Designing a nanobody against a DprA winged helix domain

A binder for this site has to deal with charged and greasy side chains lying side by side. Burying the greasy ones is generally favorable, but covering a charge costs energy unless something replaces the water around it. The target is a DprA winged helix domain-containing protein from Oceanospirillales, and the binder is a nanobody.

Target sequence: MPHPILELLSEERAMSGPELLVHFPRIQRPAIERDLEQLIALGRVIHCREQTQGVTISTFRLPEGSRRQRSIFDLC

Starting nanobody: EVQLVESGGGLVQAGGSLRLSCAASGFSISTYSAYWYRQAPGKEREWVAAITSDGYTNYADSVKGRFTISRDNSKNTVYLQMNSLKPEDTAVYYCNVRRLALWGNSDSYWGQGTQVTVSS

Predicted structure:
């Protein structure tokens, strides 16, 4: 079964951490963070770092369908 | 003051082994994921291996079974054990660490790279 995180993310638009976490009960959030870390390590989720208003925040999206594994670690 | 420094690269014959180290200073790596990348001349940088903060590992298909990523949080260091080296593994190897910060600032640091050259 696909991981719930993968069902929420899209190829086209990155989702912020708070935006992602509101979809899960607060008791589940530590597990969601660990699972997200693993999905990024697997290349299933792209972790982008974005500068906004003087801070760097994490955002997340799915790799594009034709993207190769190595390129998804460097896109953001 | 914040640094990642790779070491352990060098010249080795095909079939040989090298162990790369990525030592962090100025911060603790215990809450970071760590990644090894490599870049051969004229090629795009490619991902090689990843290890999460709690020790989950993954590898590029081209290195599975030959390379092992590991971490020692007490020494603030990430390692890449490279066995059965091939000329195709020749590249500059880079260490990267990232911290997921779902509610705050996100951090990422890169090392300067270490050259690995595998001769026939």
């Amino acid at each position: 079964m696909p991981h719930p995180i993968l069902e929420l993310l899209s190829e086209e638009r990155a989702m912020s951490g708070p935006e992602l976490l509101v979809h899960f009960p607060r008791i589940q959030r530590p597990a969601i963070e660990r699972d997200l870390e693993q999905l990024i390590a697997l290349g299933r989720v792209i972790h982008c770092r974005e500068q906004t208003q003087g801070v760097t925040i994490s955002t997340f999206r799915l790799p594009e369908g034709s993207r190769r594994q190595r390129s998804i670690f460097d896109l953001c | 003051e914040v640094q990642l420094v790779e070491s352990g690269g060098g010249l080795v014959q095909a079939g040989g082994s090298l162990r790369l180290s990525c030592a962090a200073s100025g911060f603790s790596i215990s809450t970071y994921s760590a990644y090894w990348y490599r870049q051969a001349p004229g090629k795009e940088r490619e991902w090689v291996a990843a290890i999460t903060s709690d020790g989950y590992t993954n590898y590029a298909d081209s290195v599975k079974g030959r390379f092992t990523i590991s971490r020692d949080n007490s020494k603030n260091t990430v390692y890449l054990q490279m066995n059965s080296l091939k000329p195709e593994d020749t590249a500059v190897y880079y260490c990267n660490v990232r911290r997921l910060a779902l509610w705050g600032n996100s951090d990422s640091y890169w090392g300067q790279g270490t050259q690995v050259t595998v001769s026939s």

Numbering runs sequentially along each chain, without an antibody scheme. Every structure and every effect on binding here comes from computation rather than experiment.

In the starting model, the nanobody's CDR2 loop lies along the target helix carrying E37, Q38, A41 and L42. CDR3 reaches across helices and strands, while the framework meets the target's F73. Each variant is built on the reference, the best design so far, and compared with it.

1. Is predicted binding impaired by Y56W? No, it's preserved. The binder's Y56, in CDR2, rests against target Q38 and L42. Tryptophan keeps both and reaches A41, but the binder's nearby N58 loses touch with L42. The gain and loss may cancel, and the reference stays.

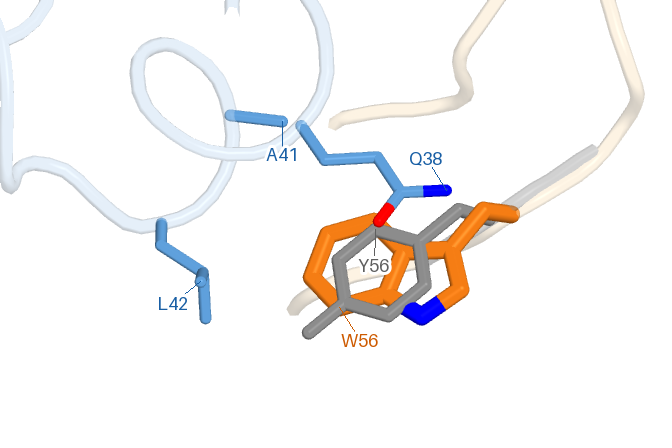
Y56W beside target Q38, A41 and L42, with the old side chain gray, the new one orange and target residues blue. Throughout, dashed lines are the polar contacts of just the one model drawn; the description keeps to bonds found in a majority of the models.

2. What does R98Y do to predicted affinity? Reduces it sharply. R98, in the binder's CDR3, hydrogen-bonds to the backbone of target F73, and with tyrosine the complex cannot be modelled reliably. A rigid ring probably cannot deliver a hydrogen bond where arginine's long, flexible chain does.

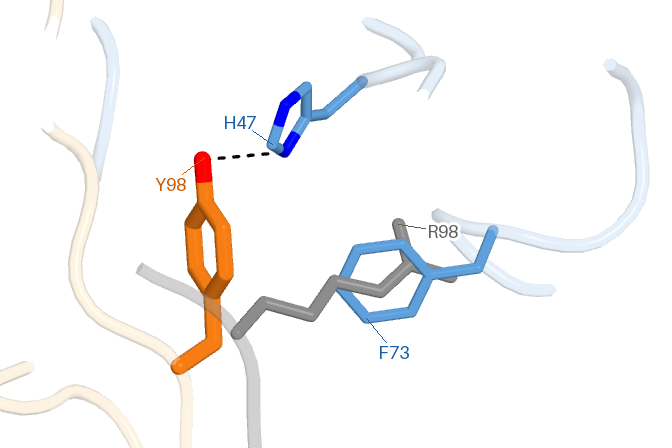
R98Y with target H47 and F73.

3. Which is expected to bind more tightly, R98L/L102M or the reference? The reference, by far. Leucine at 98 cannot make arginine's bond to F73, while methionine replaces a CDR3 leucine nestled against target G17, L21, E33 and F60. No dependable pose emerges. The previous variant casts suspicion on position 98, but the two mutations cannot be separated.

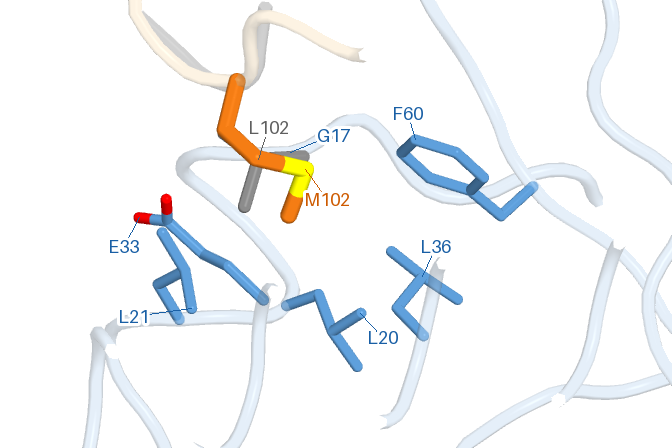
L102M among target G17, L21, E33 and F60.

4. What's the modelled effect of N58F on binding? Negative, and strongly so. The binder's N58, in CDR2, hydrogen-bonds to the backbone of target A41 and leans on L42. Phenylalanine adds bulk and has no donor for that bond, which may be why the placement becomes uncertain.

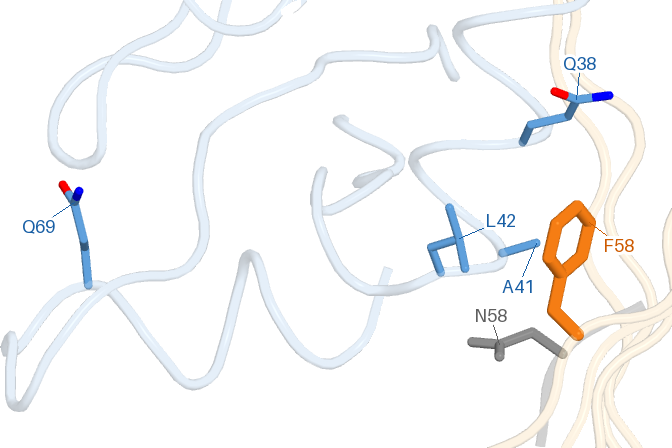
N58F near target Q38, A41 and L42.

5. Does D54P/R98V push predicted affinity up or down? Down, a long way. The binder's D54 touches target R34 but sits near the like charge of E37. Proline removes that repulsion while constraining the CDR2 backbone, and valine gives up R98's bond to F73. The binding mode is left unresolved, and either mutation could be responsible.

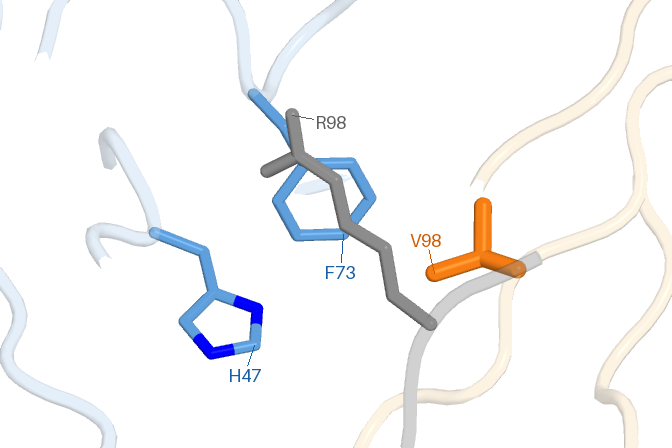
R98V with target H47 and F73.

6. Quick check on T52K: predicted gain, loss, or wash? A heavy loss. The binder's T52 fits against target E37 and Q38. Lysine might seem a natural partner for the glutamate, yet it yields no trustworthy complex. The likely problem is too little room between CDR2 and the helix.

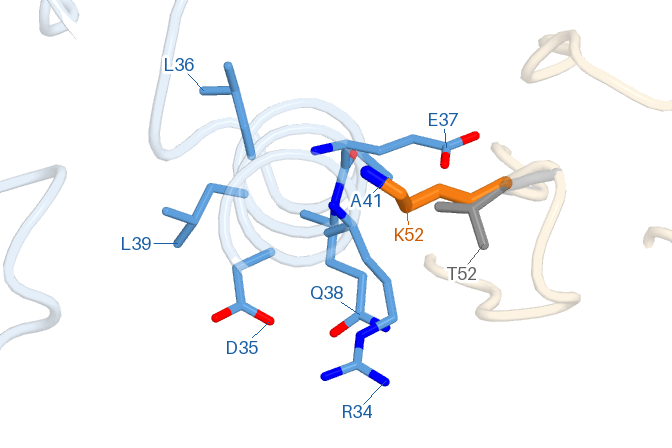
T52K laid onto the earlier design's pose, beside target R34, E37 and Q38.

7. Is modelled binding impaired by L100S? Yes, severely. L100 in CDR3 sits among target L36, E37, I40, H47 and F60, a largely nonpolar pocket between helix and strands. Serine is too small and polar to fill such a space, a plausible reason why the nanobody no longer docks convincingly.

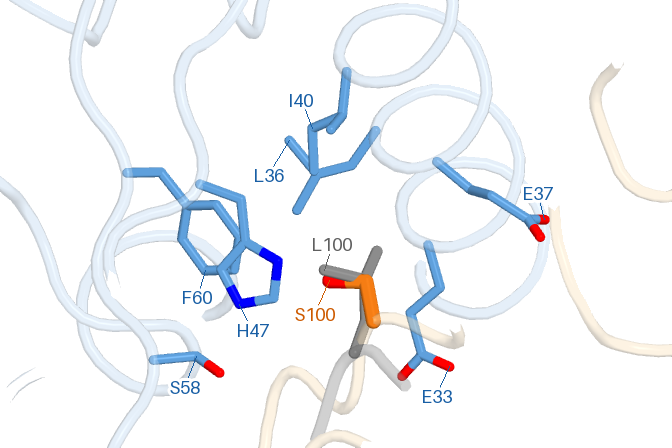
L100S amid target L36, E37, I40, H47 and F60.

8. What does N58Y do to expected affinity? Lowers it greatly. As with phenylalanine, the model cannot settle on a pose. Tyrosine can donate a hydrogen bond, but its hydroxyl probably lies too far out to replace asparagine's link to the backbone of target A41.

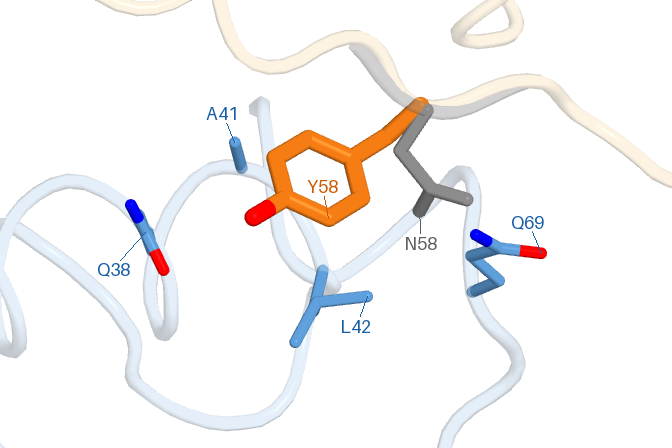
N58Y laid onto the earlier design's pose, near target Q38, A41 and L42.

9. Between L102D and the reference, which is predicted to bind more tightly? The reference does. Aspartate puts a negative charge where the binder's leucine covered target L21 and F60, right beside the acidic E33. Lost nonpolar contact and repulsion could both contribute, though the pose is too uncertain to tell.

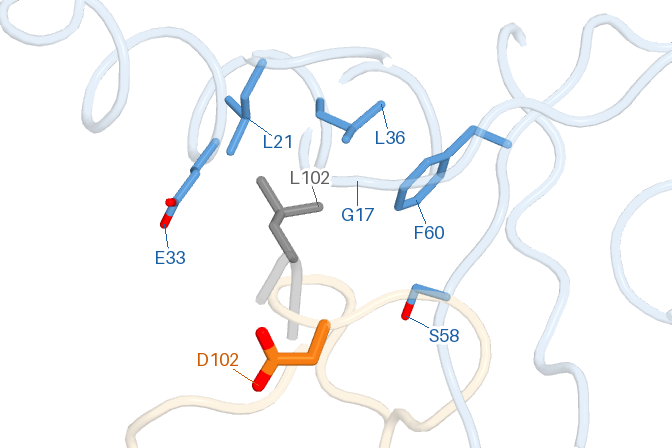
L102D laid onto the earlier design's pose, among target G17, L21, E33 and F60.

10. What's the computed effect of S53Y on binding? Negative, by a wide margin. S53 in CDR2 hydrogen-bonds to target E37 through both backbone and side chain. With tyrosine, no credible arrangement is found, perhaps because the ring cannot reproduce that close polar grip.

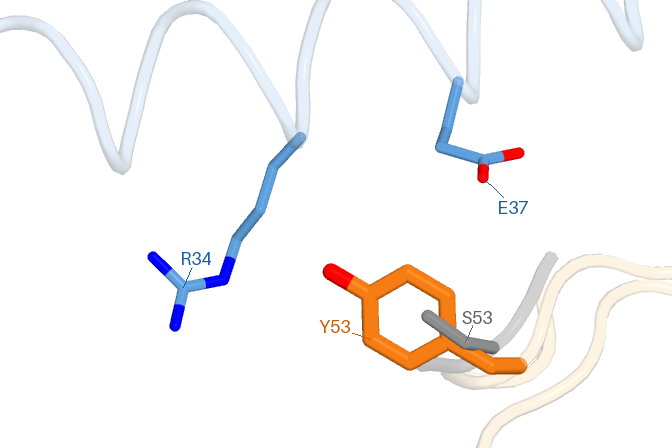
S53Y beside target R34 and E37.

11. Does Y56F move predicted affinity up or down? Up. Phenylalanine keeps the contacts with target Q38 and L42 and adds A41. Tryptophan reached A41 too, so that alone is not the explanation. This partly greasy patch seems to suit a compact ring without a hydroxyl, which leaves the binder's N58 against L42. Y56F joins the reference.

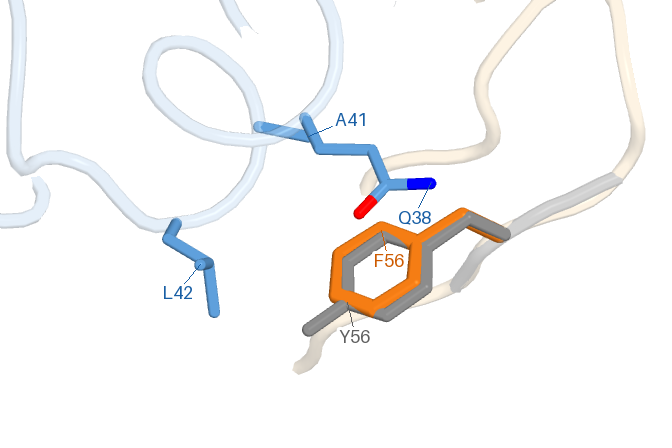
Y56F against target Q38, A41 and L42.

12. Is A101Q a predicted gain, loss, or wash? A wash. This CDR3 position only grazes target S58, whether it holds alanine or glutamine. The longer side chain apparently finds nothing useful to do, and A101 stays.

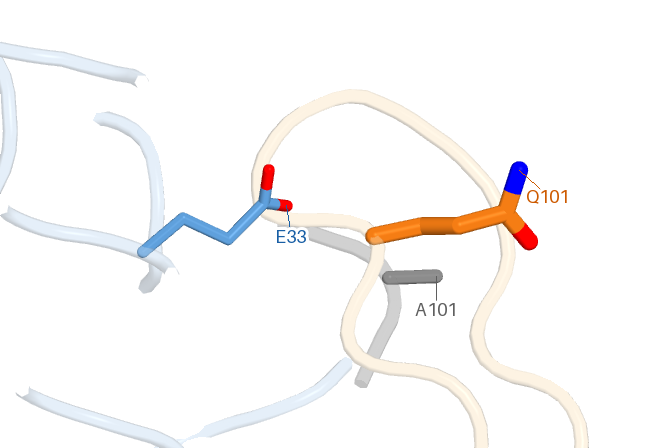
A101Q with target E33.

13. Is predicted binding impaired by S53R/S106M? Not at all; it's enhanced. The binder's R53 keeps the backbone bond to target E37 and forms salt bridges with E33 and E37, a good match for this acidic stretch. In CDR3, M106 gives up serine's hydrogen bonds to target R49 and S58, but retains the backbone pairing with T56 and lies against T56, I57 and L75. Elsewhere, the binder's D54 bonds to Q38 and R98 recovers its bond to F73, while L100 loses I40 and S108 loses R49. Neither mutation can take sole credit, and both are carried forward.

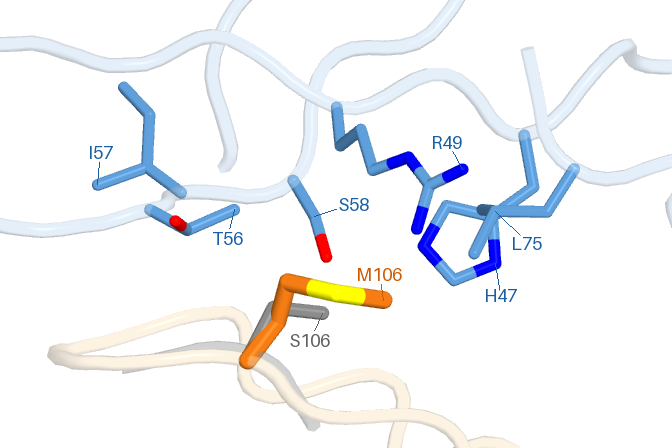
S106M among target R49, T56, I57, S58 and L75.

14. What does R53Y do to modelled affinity? Reduces it. Tyrosine rests on target R34 and E37, but arginine's salt bridges and backbone bond are gone. The binder's S33 also loses contact with E37. A new bond from the L100 backbone to E37 does not compensate, suggesting that this spot prefers positive charge to aromatic bulk.

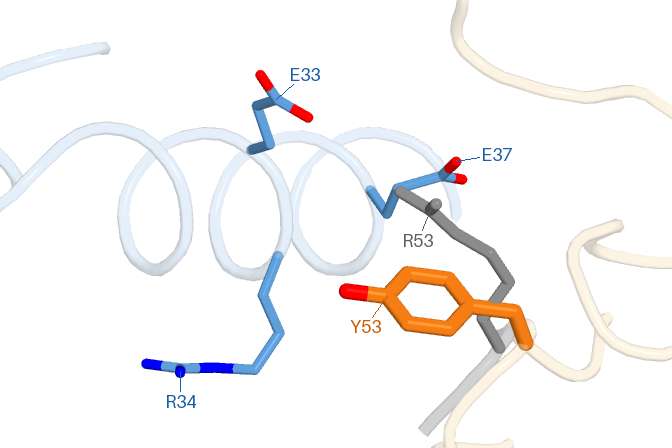
R53Y beside target E33, R34 and E37.

15. Compare N58D with the reference: which is expected to bind more tightly? The reference, easily. Aspartate is nearly asparagine's shape, yet the pose becomes unreliable, so bulk cannot be the whole story at this binder position. Like both aromatic replacements, it probably fails to donate the hydrogen bond to the backbone of target A41.

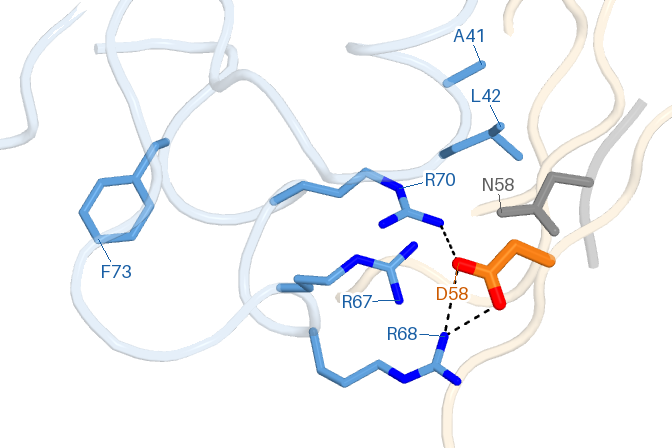
N58D near target A41, L42, R70 and F73.

16. What's the predicted effect of R99N on binding? Positive. Both the old and new CDR3 residues merely brush target H47 and S58, so the contacts do not explain the gain. An effect on loop shape or overall charge is possible. R99N enters the reference.

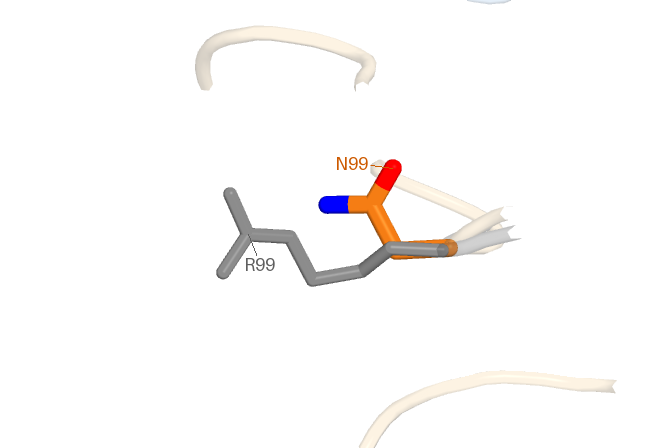
R99N, with no target residue close enough to be drawn.

17. Does N105S push computed affinity up or down? Neither direction, it seems. The binder's N105 hydrogen-bonds to the backbone of target T56, whereas serine only skims V55 and T56. That bond appears dispensable, perhaps because the neighboring M106 already holds the strand. The reference keeps N105.

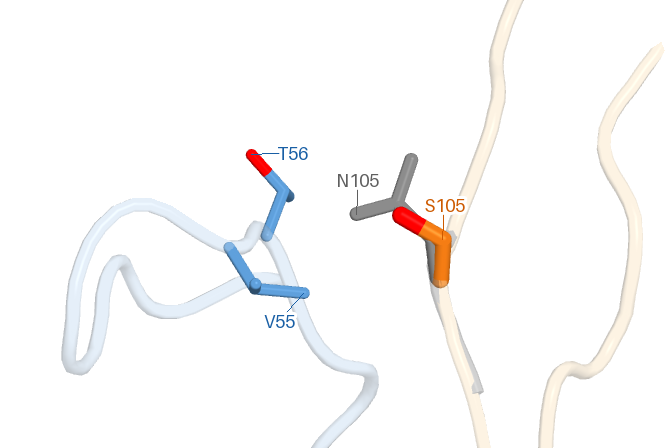
N105S beside target V55 and T56.

18. Quick check on T52E: gain, loss, or wash in the prediction? A large loss, with no believable pose. Glutamate brings a negative charge to where the binder's threonine meets target E37 and Q38. Repulsion may contribute, but lysine fared badly too, so excess length is the simpler shared explanation.

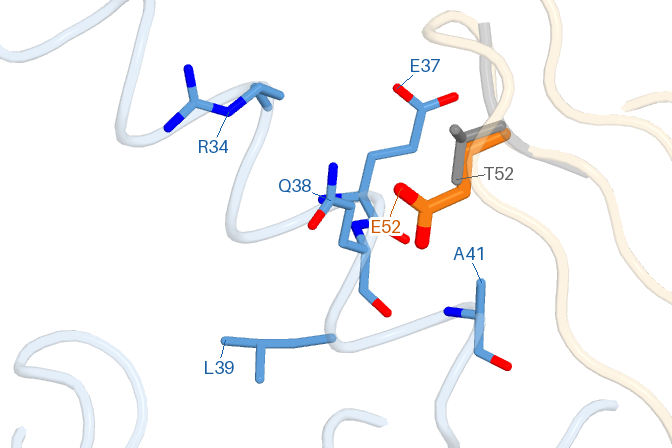
T52E laid onto the earlier design's pose, near target R34, E37 and Q38.

19. Is expected binding impaired by S108G? Yes, badly. S108 in CDR3 has only a glancing contact with target L75, and glycine has no persistent contact. Although the binder's M106 gains H47, its Y37 loses a bond to the F73 backbone, R53 stops resting on E33, and D54 loses its bond to Q38. Such scattered changes suggest that glycine's flexibility unsettles the loop and shifts the whole interface.

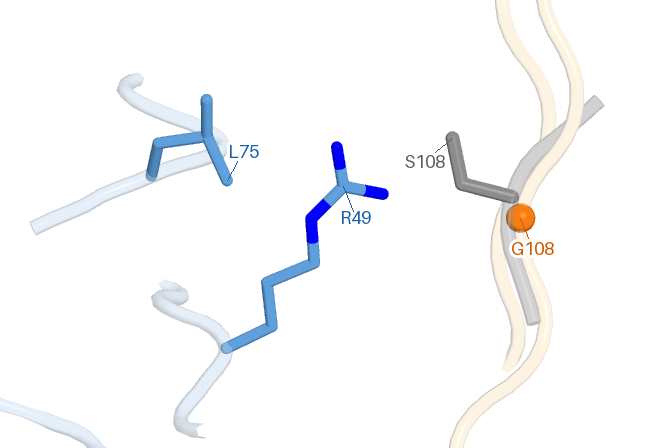
S108G with target R49 and L75.

The best design carries S53R/Y56F/R99N/S106M. It is predicted to bind far better than the starting nanobody, with a confidently modelled interface.

Final nanobody: EVQLVESGGGLVQAGGSLRLSCAASGFSISTYSAYWYRQAPGKEREWVAAITRDGFTNYADSVKGRFTISRDNSKNTVYLQMNSLKPEDTAVYYCNVRNLALWGNMDSYWGQGTQVTVSS

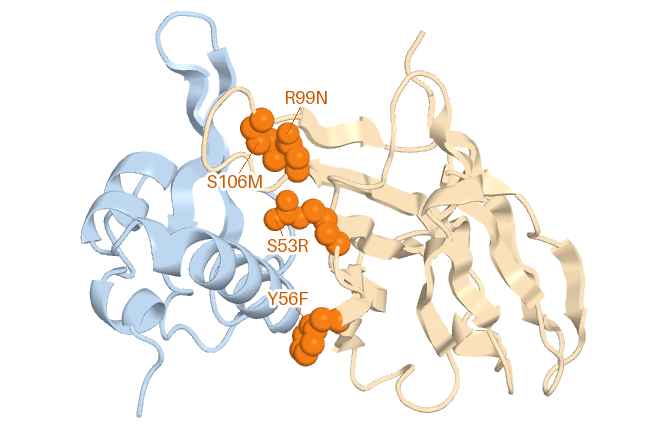
The final complex, with the target pale blue, the binder pale orange and side chains that differ from the start as orange spheres.

Along the target's helix, the predictions favor a CDR2 with small T52, positive R53 facing target E33 and E37, and a plain aromatic F56 over A41 and L42. They also favor N58 as a compact donor to the target's A41 backbone.

In CDR3, the models favor leucines at 100 and 102 against the nonpolar surface around target F60, with W103 covering P18 and L21. Binder M106, gained together with R53, pairs with the target strand at T56. Binder R98 and framework Y37 hold the backbone of target F73, while framework W47 rests on that residue and R45 forms a salt bridge with D74. Asparagine is preferred to arginine at 99, and positions 101 and 105 tolerate the mutations tried.

The predictions argue against long charged side chains at 52, tyrosine at 53, rings or an acid at 58, small polar or acidic replacements for the two leucines, giving up R98, and glycine at 108, even though that position hardly meets the target.